Student: A tyrosine sits on one helix of this target, near leucines and a glutamate. The target is a DUF3848 domain-containing protein from Actinomyces: MMKARLIKLHETLFAEMAKTLTPEEIGRLGEEDARGLVARVYSELELRVGKRLCAALSDAEIEEFGDIIDDPESGEIASAVWLEAHCPNYREIVDNTMAEVIEETVEVIAALLRVGVTAAGAPEAVSES

The starting minibinder has 63 residues: SSESLSPSELSLFVLSRLAARLEKAMREVFRERFGEPGEDGENAFPIFMVKLLRRFFRRYVRQ

In silico complex, binder last:
């Protein structure tokens, strides 16, 4: 069940795609393309948020947070509380990074679709599997 | 083949299909990376970010 947790991410990604791509371009995106796009968003968020957070923390804080977040007994809420205390602007980092990643990922997909349309001139068959 | 769809109906169809495909993809990728979701808390999005940070630390900081 991911409805409530990821609705904002879903709506933001969908809105950016609908804004940037034509219905024809959207129609050419198969199930595998959607999975790859989402996987890229998750990976870029992971990497960029992680790097930006570590740049905001001392080496000692990075070690301490690593111990907390890697501990299976620590709740995810405890990790979030720690971030509030040691990196109070982490929400801003996350929000800005999410907007960047979504915009950039959609631009990459748009460029790939437009190169395919420009180069071939003929529509490609869309795989359903 | 559905030749009964007008251009505007076809556009709505492809947008609706996109929304469903994104939702499915988000659910599947989440499961692959984080396992089965637990019950959502009030701050579900911060919990998602903590899960991303846990993966980051395991892959780039702790090993």
């Amino acid at each position: 069940m991911m409805k409530a947790r990821l609705i904002k991410l879903h709506e933001t990604l969908f809105a950016e795609m609908a804004k940037t791509l034509t219905p024809e371009e959207i129609g050419r995106l198969g199930e595998e393309d959607a999975r790859g796009l989402v996987a890229r968003v998750y990976s870029e968020l992971e990497l960029r948020v992680g790097k930006r957070l570590c740049a905001a923390l001392s080496d000692a804080e990075i070690e301490e947070f690593g111990d907390i977040i890697d501990d299976p007994e620590s709740g995810e809420i405890a990790s979030a509380v720690w971030l509030e205390a040691h990196c109070p602007n982490y929400r801003e980092i996350v929000d800005n990074t999410m907007a960047e990643v979504i915009e950039e990922t959609v631009e990459v997909i748009a460029a790939l679709l437009r190169v395919g349309v420009t180069a071939a001139g003929a529509p490609e068959a869309v795989s359903e599997s | 083949s559905s030749e009964s769809l007008s251009p505007s109906e076809l556009s709505l169809f492809v947008l609706s299909r996109l929304a469903a495909r994104l939702e499915k993809a988000m659910r599947e990728v989440f499961r692959e990376r984080f396992g089965e979701p637990g019950e959502d808390g009030e701050n579900a999005f911060p919990i998602f970010m903590v899960k991303l940070l846990r993966r980051f630390f395991r892959r780039y900081v702790r090993q």

Where does that tyrosine fit in?

Tutor: It is target Tyr42, and both binder helices touch it. All structures and effects here come from comparing computer predictions, not from measurement. Each step edits the parent, the best binder so far.

Student: The first step puts lysine in place of Arg33, tyrosine for Phe45 and alanine for Arg62. Arg33 hydrogen-bonds to target Ala39 and Ser43, Phe45 touches Val94 and Met98, and Arg62 pairs with Asp67. Harmful or helpful?

Tutor: Harmful, in the prediction. Tyr45 gains a hydrogen bond to target Asp95, but Lys33 loses the bond to Ala39's backbone and Ala62 has no salt bridge. The losses probably outweigh the gain.

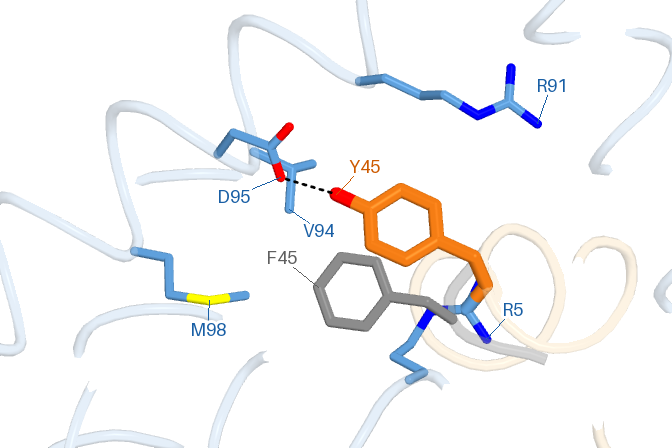
Tyrosine in place of Phe45 near target Arg91, Val94 and Asp95, with the old side chain gray, the new orange and the target blue. In every panel, a dashed line is a polar contact in that particular model; the text counts only contacts that most of the models share.

Student: Take tyrosine in place of Lys24, arginine for Val29 and lysine for Arg33 again. Lys24 pairs with target Glu31, and Val29 rests against Val38, Ala39 and Tyr42. Is binding expected to hold, rise or fall?

Tutor: Likely to fall sharply. No reliable pose emerges, so I can only infer that a long, charged arginine fits valine's nonpolar seat badly.

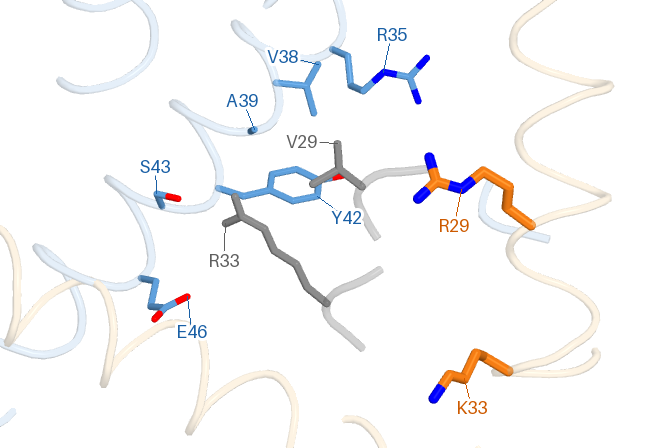
Arginine for Val29 and lysine for Arg33, laid onto the parent's pose near target Val38, Tyr42 and Ser43.

Student: Explain what isoleucine in place of Leu22, threonine for Val50 and leucine for Phe56 do. Leu22 touches target Leu13, Phe14 and Met17; Val50 touches Ile69, Glu76, Ser79 and Ala80; Phe56 spans Glu46, Leu47, Gly50 and Lys51.

Tutor: They greatly impair predicted binding. The pose shifts, and although Ile22 keeps its partners, Thr50 only grazes the target and Leu56 loses Glu46 and Leu47. Thinner nonpolar packing along the second helix may be responsible.

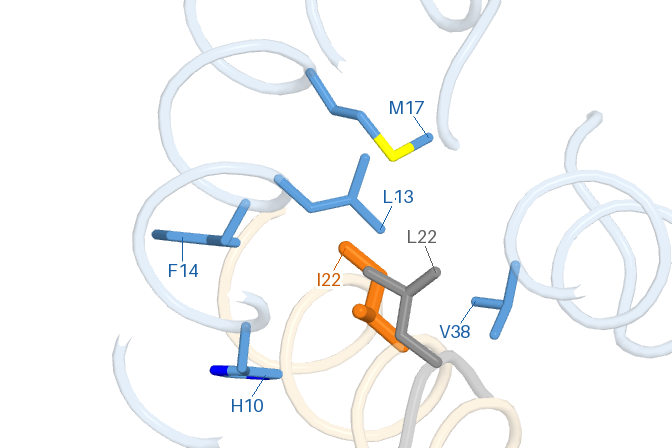
Isoleucine in place of Leu22 beside target His10, Leu13, Phe14 and Met17.

Student: Is the complex favoured by isoleucine in place of Arg27, tryptophan for Phe30 and methionine for Phe34? Arg27 touches target Met2, Phe30 touches Met2 and Leu6, and Phe34 meets Tyr42.

Tutor: Disfavoured, as modelled. Ile27 keeps Met2 and Trp30 moves to Tyr42, but Met34 and binder Phe48 lose that tyrosine. Disturbed ring packing there could be the cost.

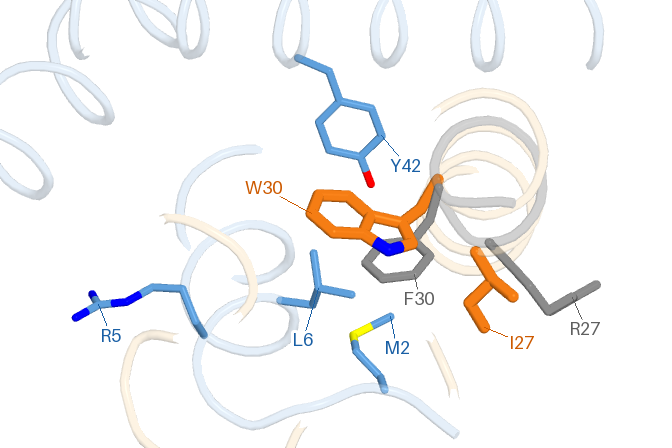
Tryptophan for Phe30 and isoleucine for Arg27 near target Met2, Leu6 and Tyr42.

Student: Does it hurt or help to put phenylalanine in place of Val14, leucine for Phe30 and valine for Leu52? Val14 touches target Pro23 and Ile26, Phe30 sits as before, and Leu52 meets Leu45 and Glu46.

Tutor: It is predicted to hurt. Phe14 adds target Gly27 and Leu30 trades Met2 for Tyr42, while the shorter Val52 misses Leu45. Hydrogen bonds to His10 and Tyr42 also vanish, so the cost may be shared.

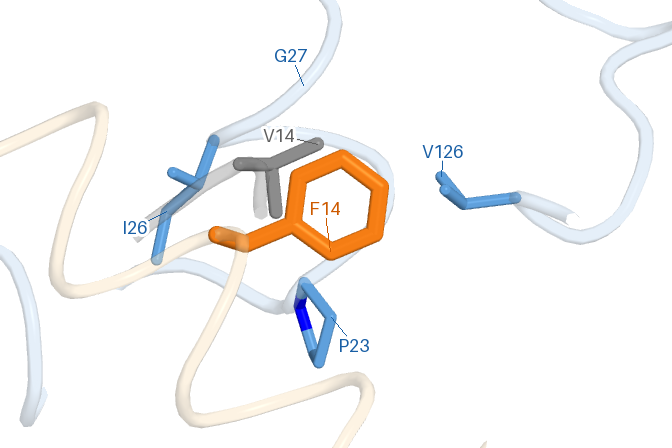
Phenylalanine in place of Val14 near target Pro23, Ile26 and Gly27.

Student: What should happen to binding with methionine in place of Leu15 and tyrosines for Asp40 and Arg55? Leu15 touches target Phe14, Asp40 brushes Met1 and Arg5, and Arg55 pairs with Glu46.

Tutor: It is likely to weaken. Met15 adds target Pro23 and Ile26, but Tyr40 finds no lasting partner, and uncharged Tyr55 cannot keep the salt bridge, a plausible cause.

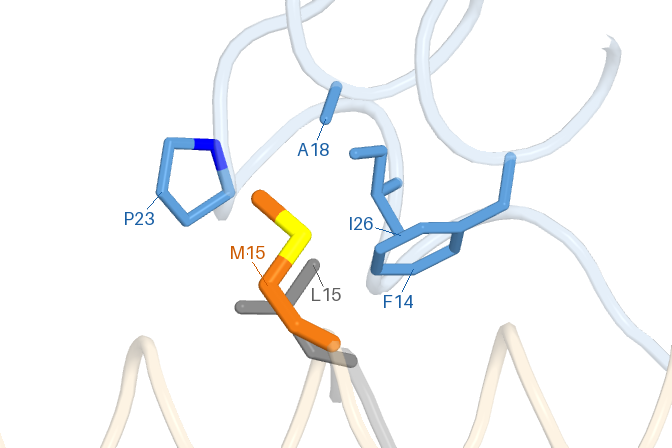
Methionine in place of Leu15 near target Phe14, Pro23 and Ile26.

Student: Explain the effect of glutamine in place of Glu28, which pairs with target Arg35, together with tyrosine for Arg55, Glu46's partner.

Tutor: Predicted binding suffers badly. Gln28 hardly reaches Arg35, and Tyr55 merely lies against Glu46. Each helix loses a salt bridge, suggesting that matched charges matter here.

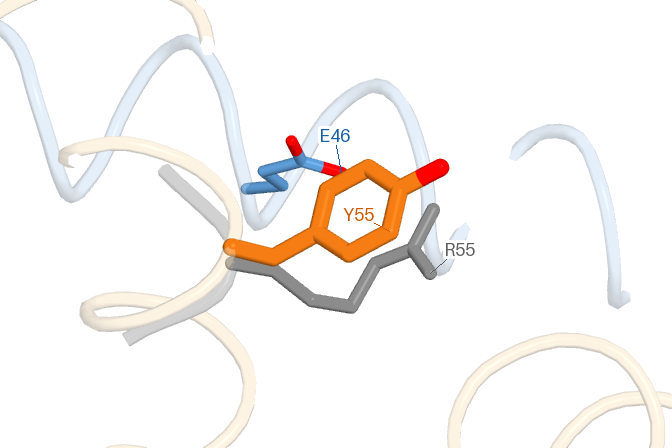
Tyrosine in place of Arg55 beside target Glu46.

Student: Do isoleucine in place of Phe30, glutamine for Tyr60 and alanine for Val61 favour the complex? Phe30 touches target Met2 and Leu6, Tyr60 covers Leu47, and Val61 skims Cys54 and Ile62.

Tutor: The prediction strongly disfavours it. Ile30 touches Leu6 and Tyr42, but Gln60 and Ala61 hold nothing, and binder Phe57 loses Ile62. The second helix's end seems to need more nonpolar cover.

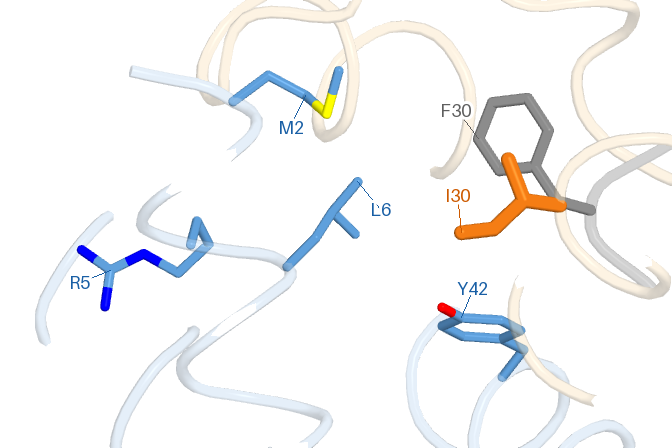
Isoleucine in place of Phe30 near target Met2, Leu6 and Tyr42.

Student: Is arginine in place of Leu15, with valine for Met49, harmful or helpful? They start against target Phe14 and Val94, respectively.

Tutor: Helpful, by prediction, and this becomes the parent. Arg15 still lies on Phe14, while Val49 touches target Leu83, Tyr90 and Val94. Binder Pro46 also reaches Ala80. Compact valine may let the helix settle closer, though neither edit is tested alone.

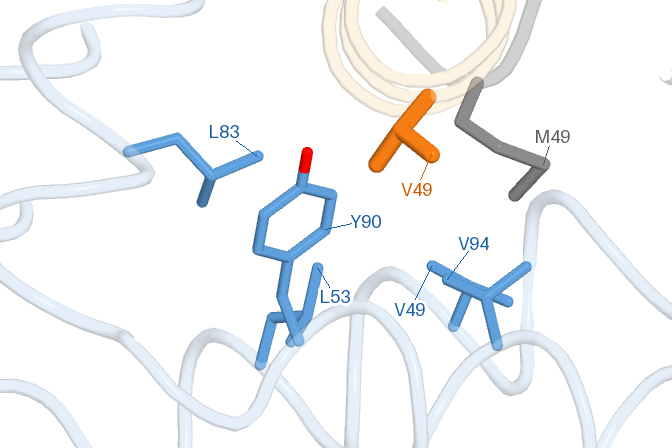
Valine in place of Met49 among target Leu83, Tyr90 and Val94.

Student: Would binding be kept with glutamine in place of Arg21 and histidine for Tyr60? Arg21 hydrogen-bonds to target Leu29's backbone, and Tyr60 covers Leu47.

Tutor: Likely kept, and the parent stays. Gln21 loses the bond, which therefore looks dispensable, while histidine's ring still covers Leu47.

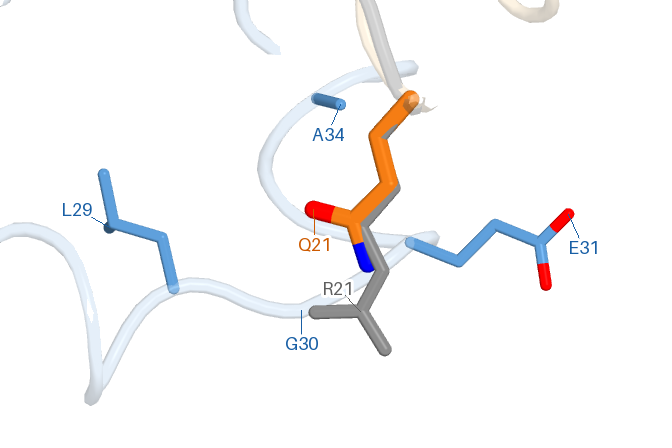
Glutamine in place of Arg21 near target Leu29, Gly30 and Glu31.

Student: Explain histidine in place of Phe45, leucine for Ile47 and alanine for Phe48. Phe45 now touches target Arg5, Tyr90, Arg91 and Val94; Ile47 meets Glu76; Phe48 meets Leu6 and Tyr42.

Tutor: They severely impair modelled binding. Leu47 keeps Glu76, but His45 loses its contacts and Ala48 only brushes Leu6. Giving up both hydrophobic rings at once may be too much.

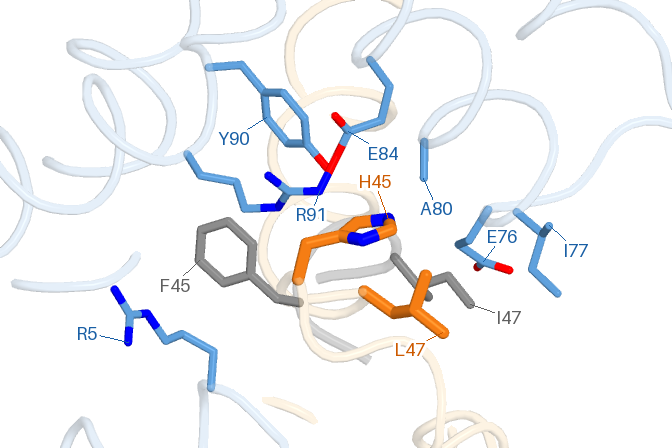
Histidine for Phe45 and leucine for Ile47 near target Glu76, Tyr90 and Arg91.

Student: Is the complex favoured by phenylalanine in place of Arg21, lysine for Phe48 and asparagine for Lys51? Arg21 bonds to target Leu29, Phe48 meets Leu6 and Tyr42, and Lys51 pairs with Glu76.

Tutor: Heavily disfavoured, with no dependable pose predicted. Perhaps a charge is unwelcome beside Leu6, and asparagine cannot replace the salt bridge, but there are no contacts to check.

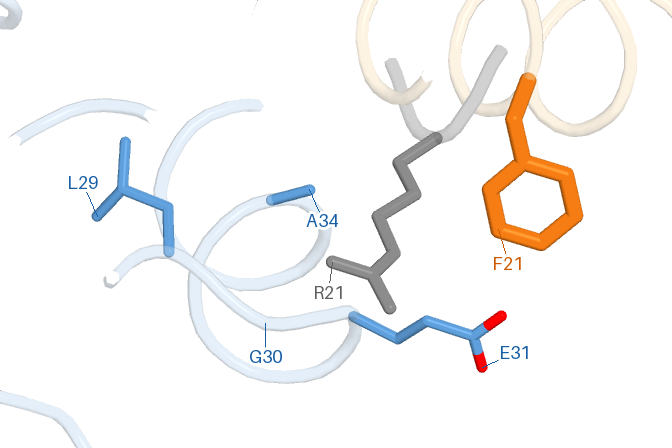
Phenylalanine in place of Arg21, laid onto the parent's pose near target Leu29, Gly30 and Glu31.

Student: Do tyrosine in place of Leu22 and leucine for Phe45 harm or help? Leu22 touches target Leu13, Phe14 and Met17, and Phe45 reaches Val94 and its neighbours.

Tutor: They are predicted to harm. Tyr22 gains target Ala34 and Leu37 but leaves Phe14, and Leu45 loses Val94. The original shapes apparently fit better.

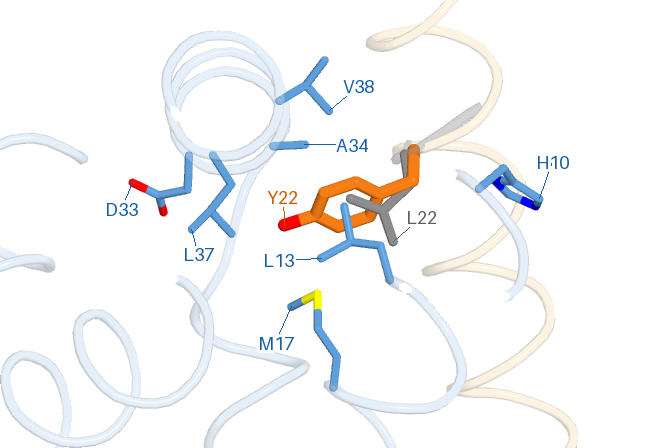
Tyrosine in place of Leu22 among target Leu13, Met17, Ala34 and Leu37.

Student: Is binding gained, lost or kept with phenylalanine in place of Met26 and methionine for Ile47? Met26 touches target Leu6, Leu9, His10, Val38 and Tyr42, and Ile47 meets Glu76.

Tutor: Likely kept, so the parent stands. Phe26 adds target Leu13 and Val41, and Met47 adds Ile77, but contacts with Leu6, Ala34, Ala39 and Ala80 go. Extra bulk seems only to redistribute the packing.

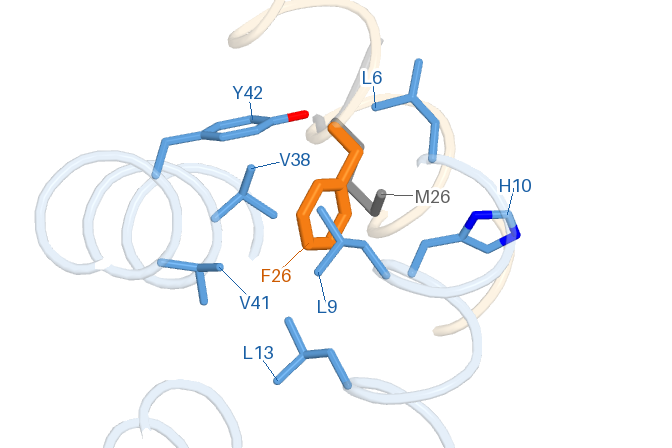
Phenylalanine in place of Met26 among target His10, Leu13, Val41 and Tyr42.

Student: Explain glutamate in place of Phe30, arginine for Glu39 and tyrosine for Phe57. Phe30 now touches target Leu6 and Tyr42, Glu39 grazes Lys3, and Phe57 lies among Cys54, Ile62, Phe65, Gly66 and Ile69.

Tutor: Predicted binding is about unchanged, and the edits are not kept. Glu30 pairs with target Arg5 and hydrogen-bonds to Tyr42, perhaps compensating for the lost ring. Arg39 makes little contact, and Tyr57 loses only Cys54.

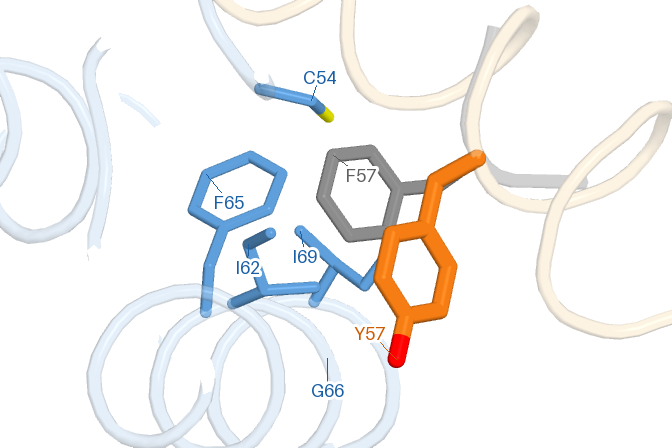
Tyrosine in place of Phe57 near target Ile62, Phe65 and Ile69.

Student: Do arginine in place of Leu52, threonine for Phe57 and glutamine for Arg62 favour the complex? Leu52 touches target Leu45 and Glu46, Phe57 fills that same patch, and Arg62 pairs with Asp67 and Asp70.

Tutor: They strongly disfavour it, and the prediction settles on no trustworthy pose. Removing two hydrophobic side chains and a charged anchor together could explain that.

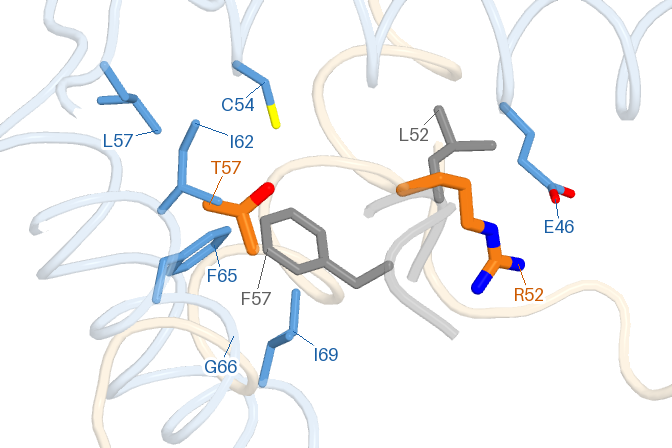
Threonine for Phe57 and arginine for Leu52, laid onto the parent's pose near target Glu46, Ile62 and Phe65.

Student: Are tyrosine in place of Val14, asparagine for Met26 and isoleucine for Val50 harmful or helpful? Val14 touches target Pro23 and Ile26, Met26 lies by His10 and Tyr42, and Val50 meets Glu76, Ser79 and Ala80.

Tutor: Helpful, as computed, giving a new parent. Asn26 hydrogen-bonds to both His10 and Tyr42, and the larger Ile50 reaches target Phe65. Tyr14 moves to Gly27 and Pro123, and nearby binder residues pick up Glu124 and Val126 in the target's tail. Any of these could contribute.

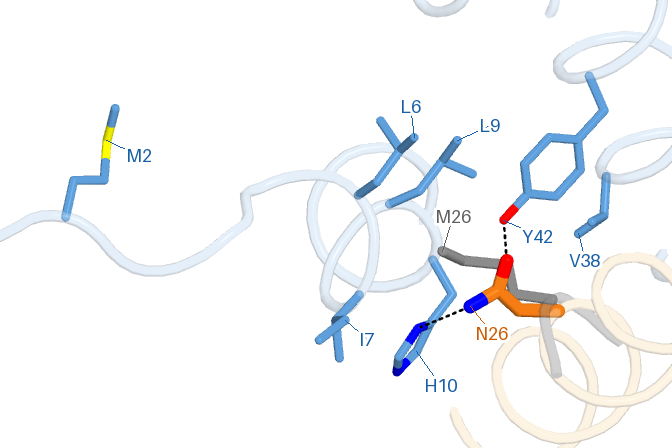
Asparagine in place of Met26 near target His10, Val38 and Tyr42.

Student: What is expected from alanine in place of Phe48 and arginine for Lys51? Phe48 now touches target Leu6, Tyr42 and Leu45, and Lys51 rests on Glu76.

Tutor: Binding is likely to hold, and the parent stays. Ala48 keeps only Leu6, but Arg51 forms a salt bridge with Glu76 and binder Phe45 reaches Leu6, possibly offsetting the loss. So the Phe48 ring is not essential in this setting.

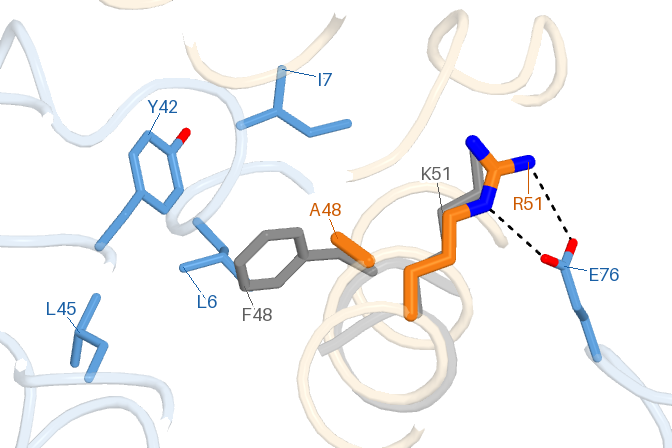
Alanine for Phe48 and arginine for Lys51 near target Leu6, Tyr42 and Glu76.

Student: Which design is best overall?

Tutor: The one carrying Tyr14, Arg15, Asn26, Val49 and Ile50, confidently modelled and predicted to bind far better than the start: SSESLSPSELSLFYRSRLAARLEKANREVFRERFGEPGEDGENAFPIFVIKLLRRFFRRYVRQ

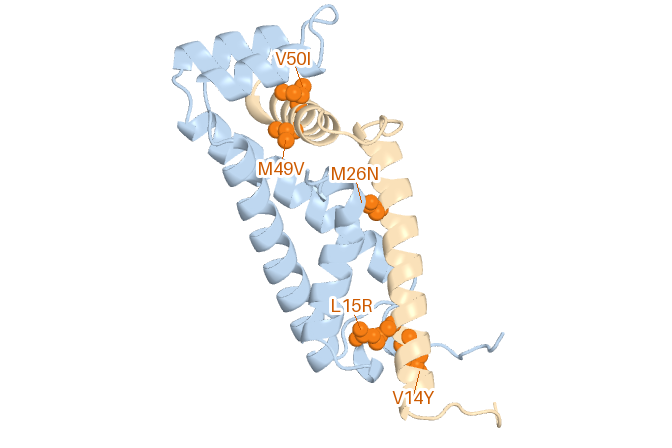
The final complex, with the target pale blue, the binder pale orange and the changed side chains as orange spheres.

Student: What does this target want from a binder?

Tutor: The predictions favour two helices with close-fitting nonpolar faces. On the first, that means Leu22 against target Phe14, Val29 against Val38 and Tyr42, and Asn26 bonding to His10 and Tyr42, with Tyr14 near the tail. On the second, it means Phe45 and Val49 by target Val94, Ile50 by Phe65, Leu52 by Leu45, and rings at 56, 57 and 60.

They also favour keeping matched charges: binder Glu28 with target Arg35, Arg55 with Glu46, and Arg62 with Asp67 and Asp70. Positions 21, 30 and 48 tolerate some substitutions. Avoid removing salt bridges, putting charges at 29 or 52, or putting threonine at 50 or 57. Since the edits come in groups, each single-position preference remains an inference.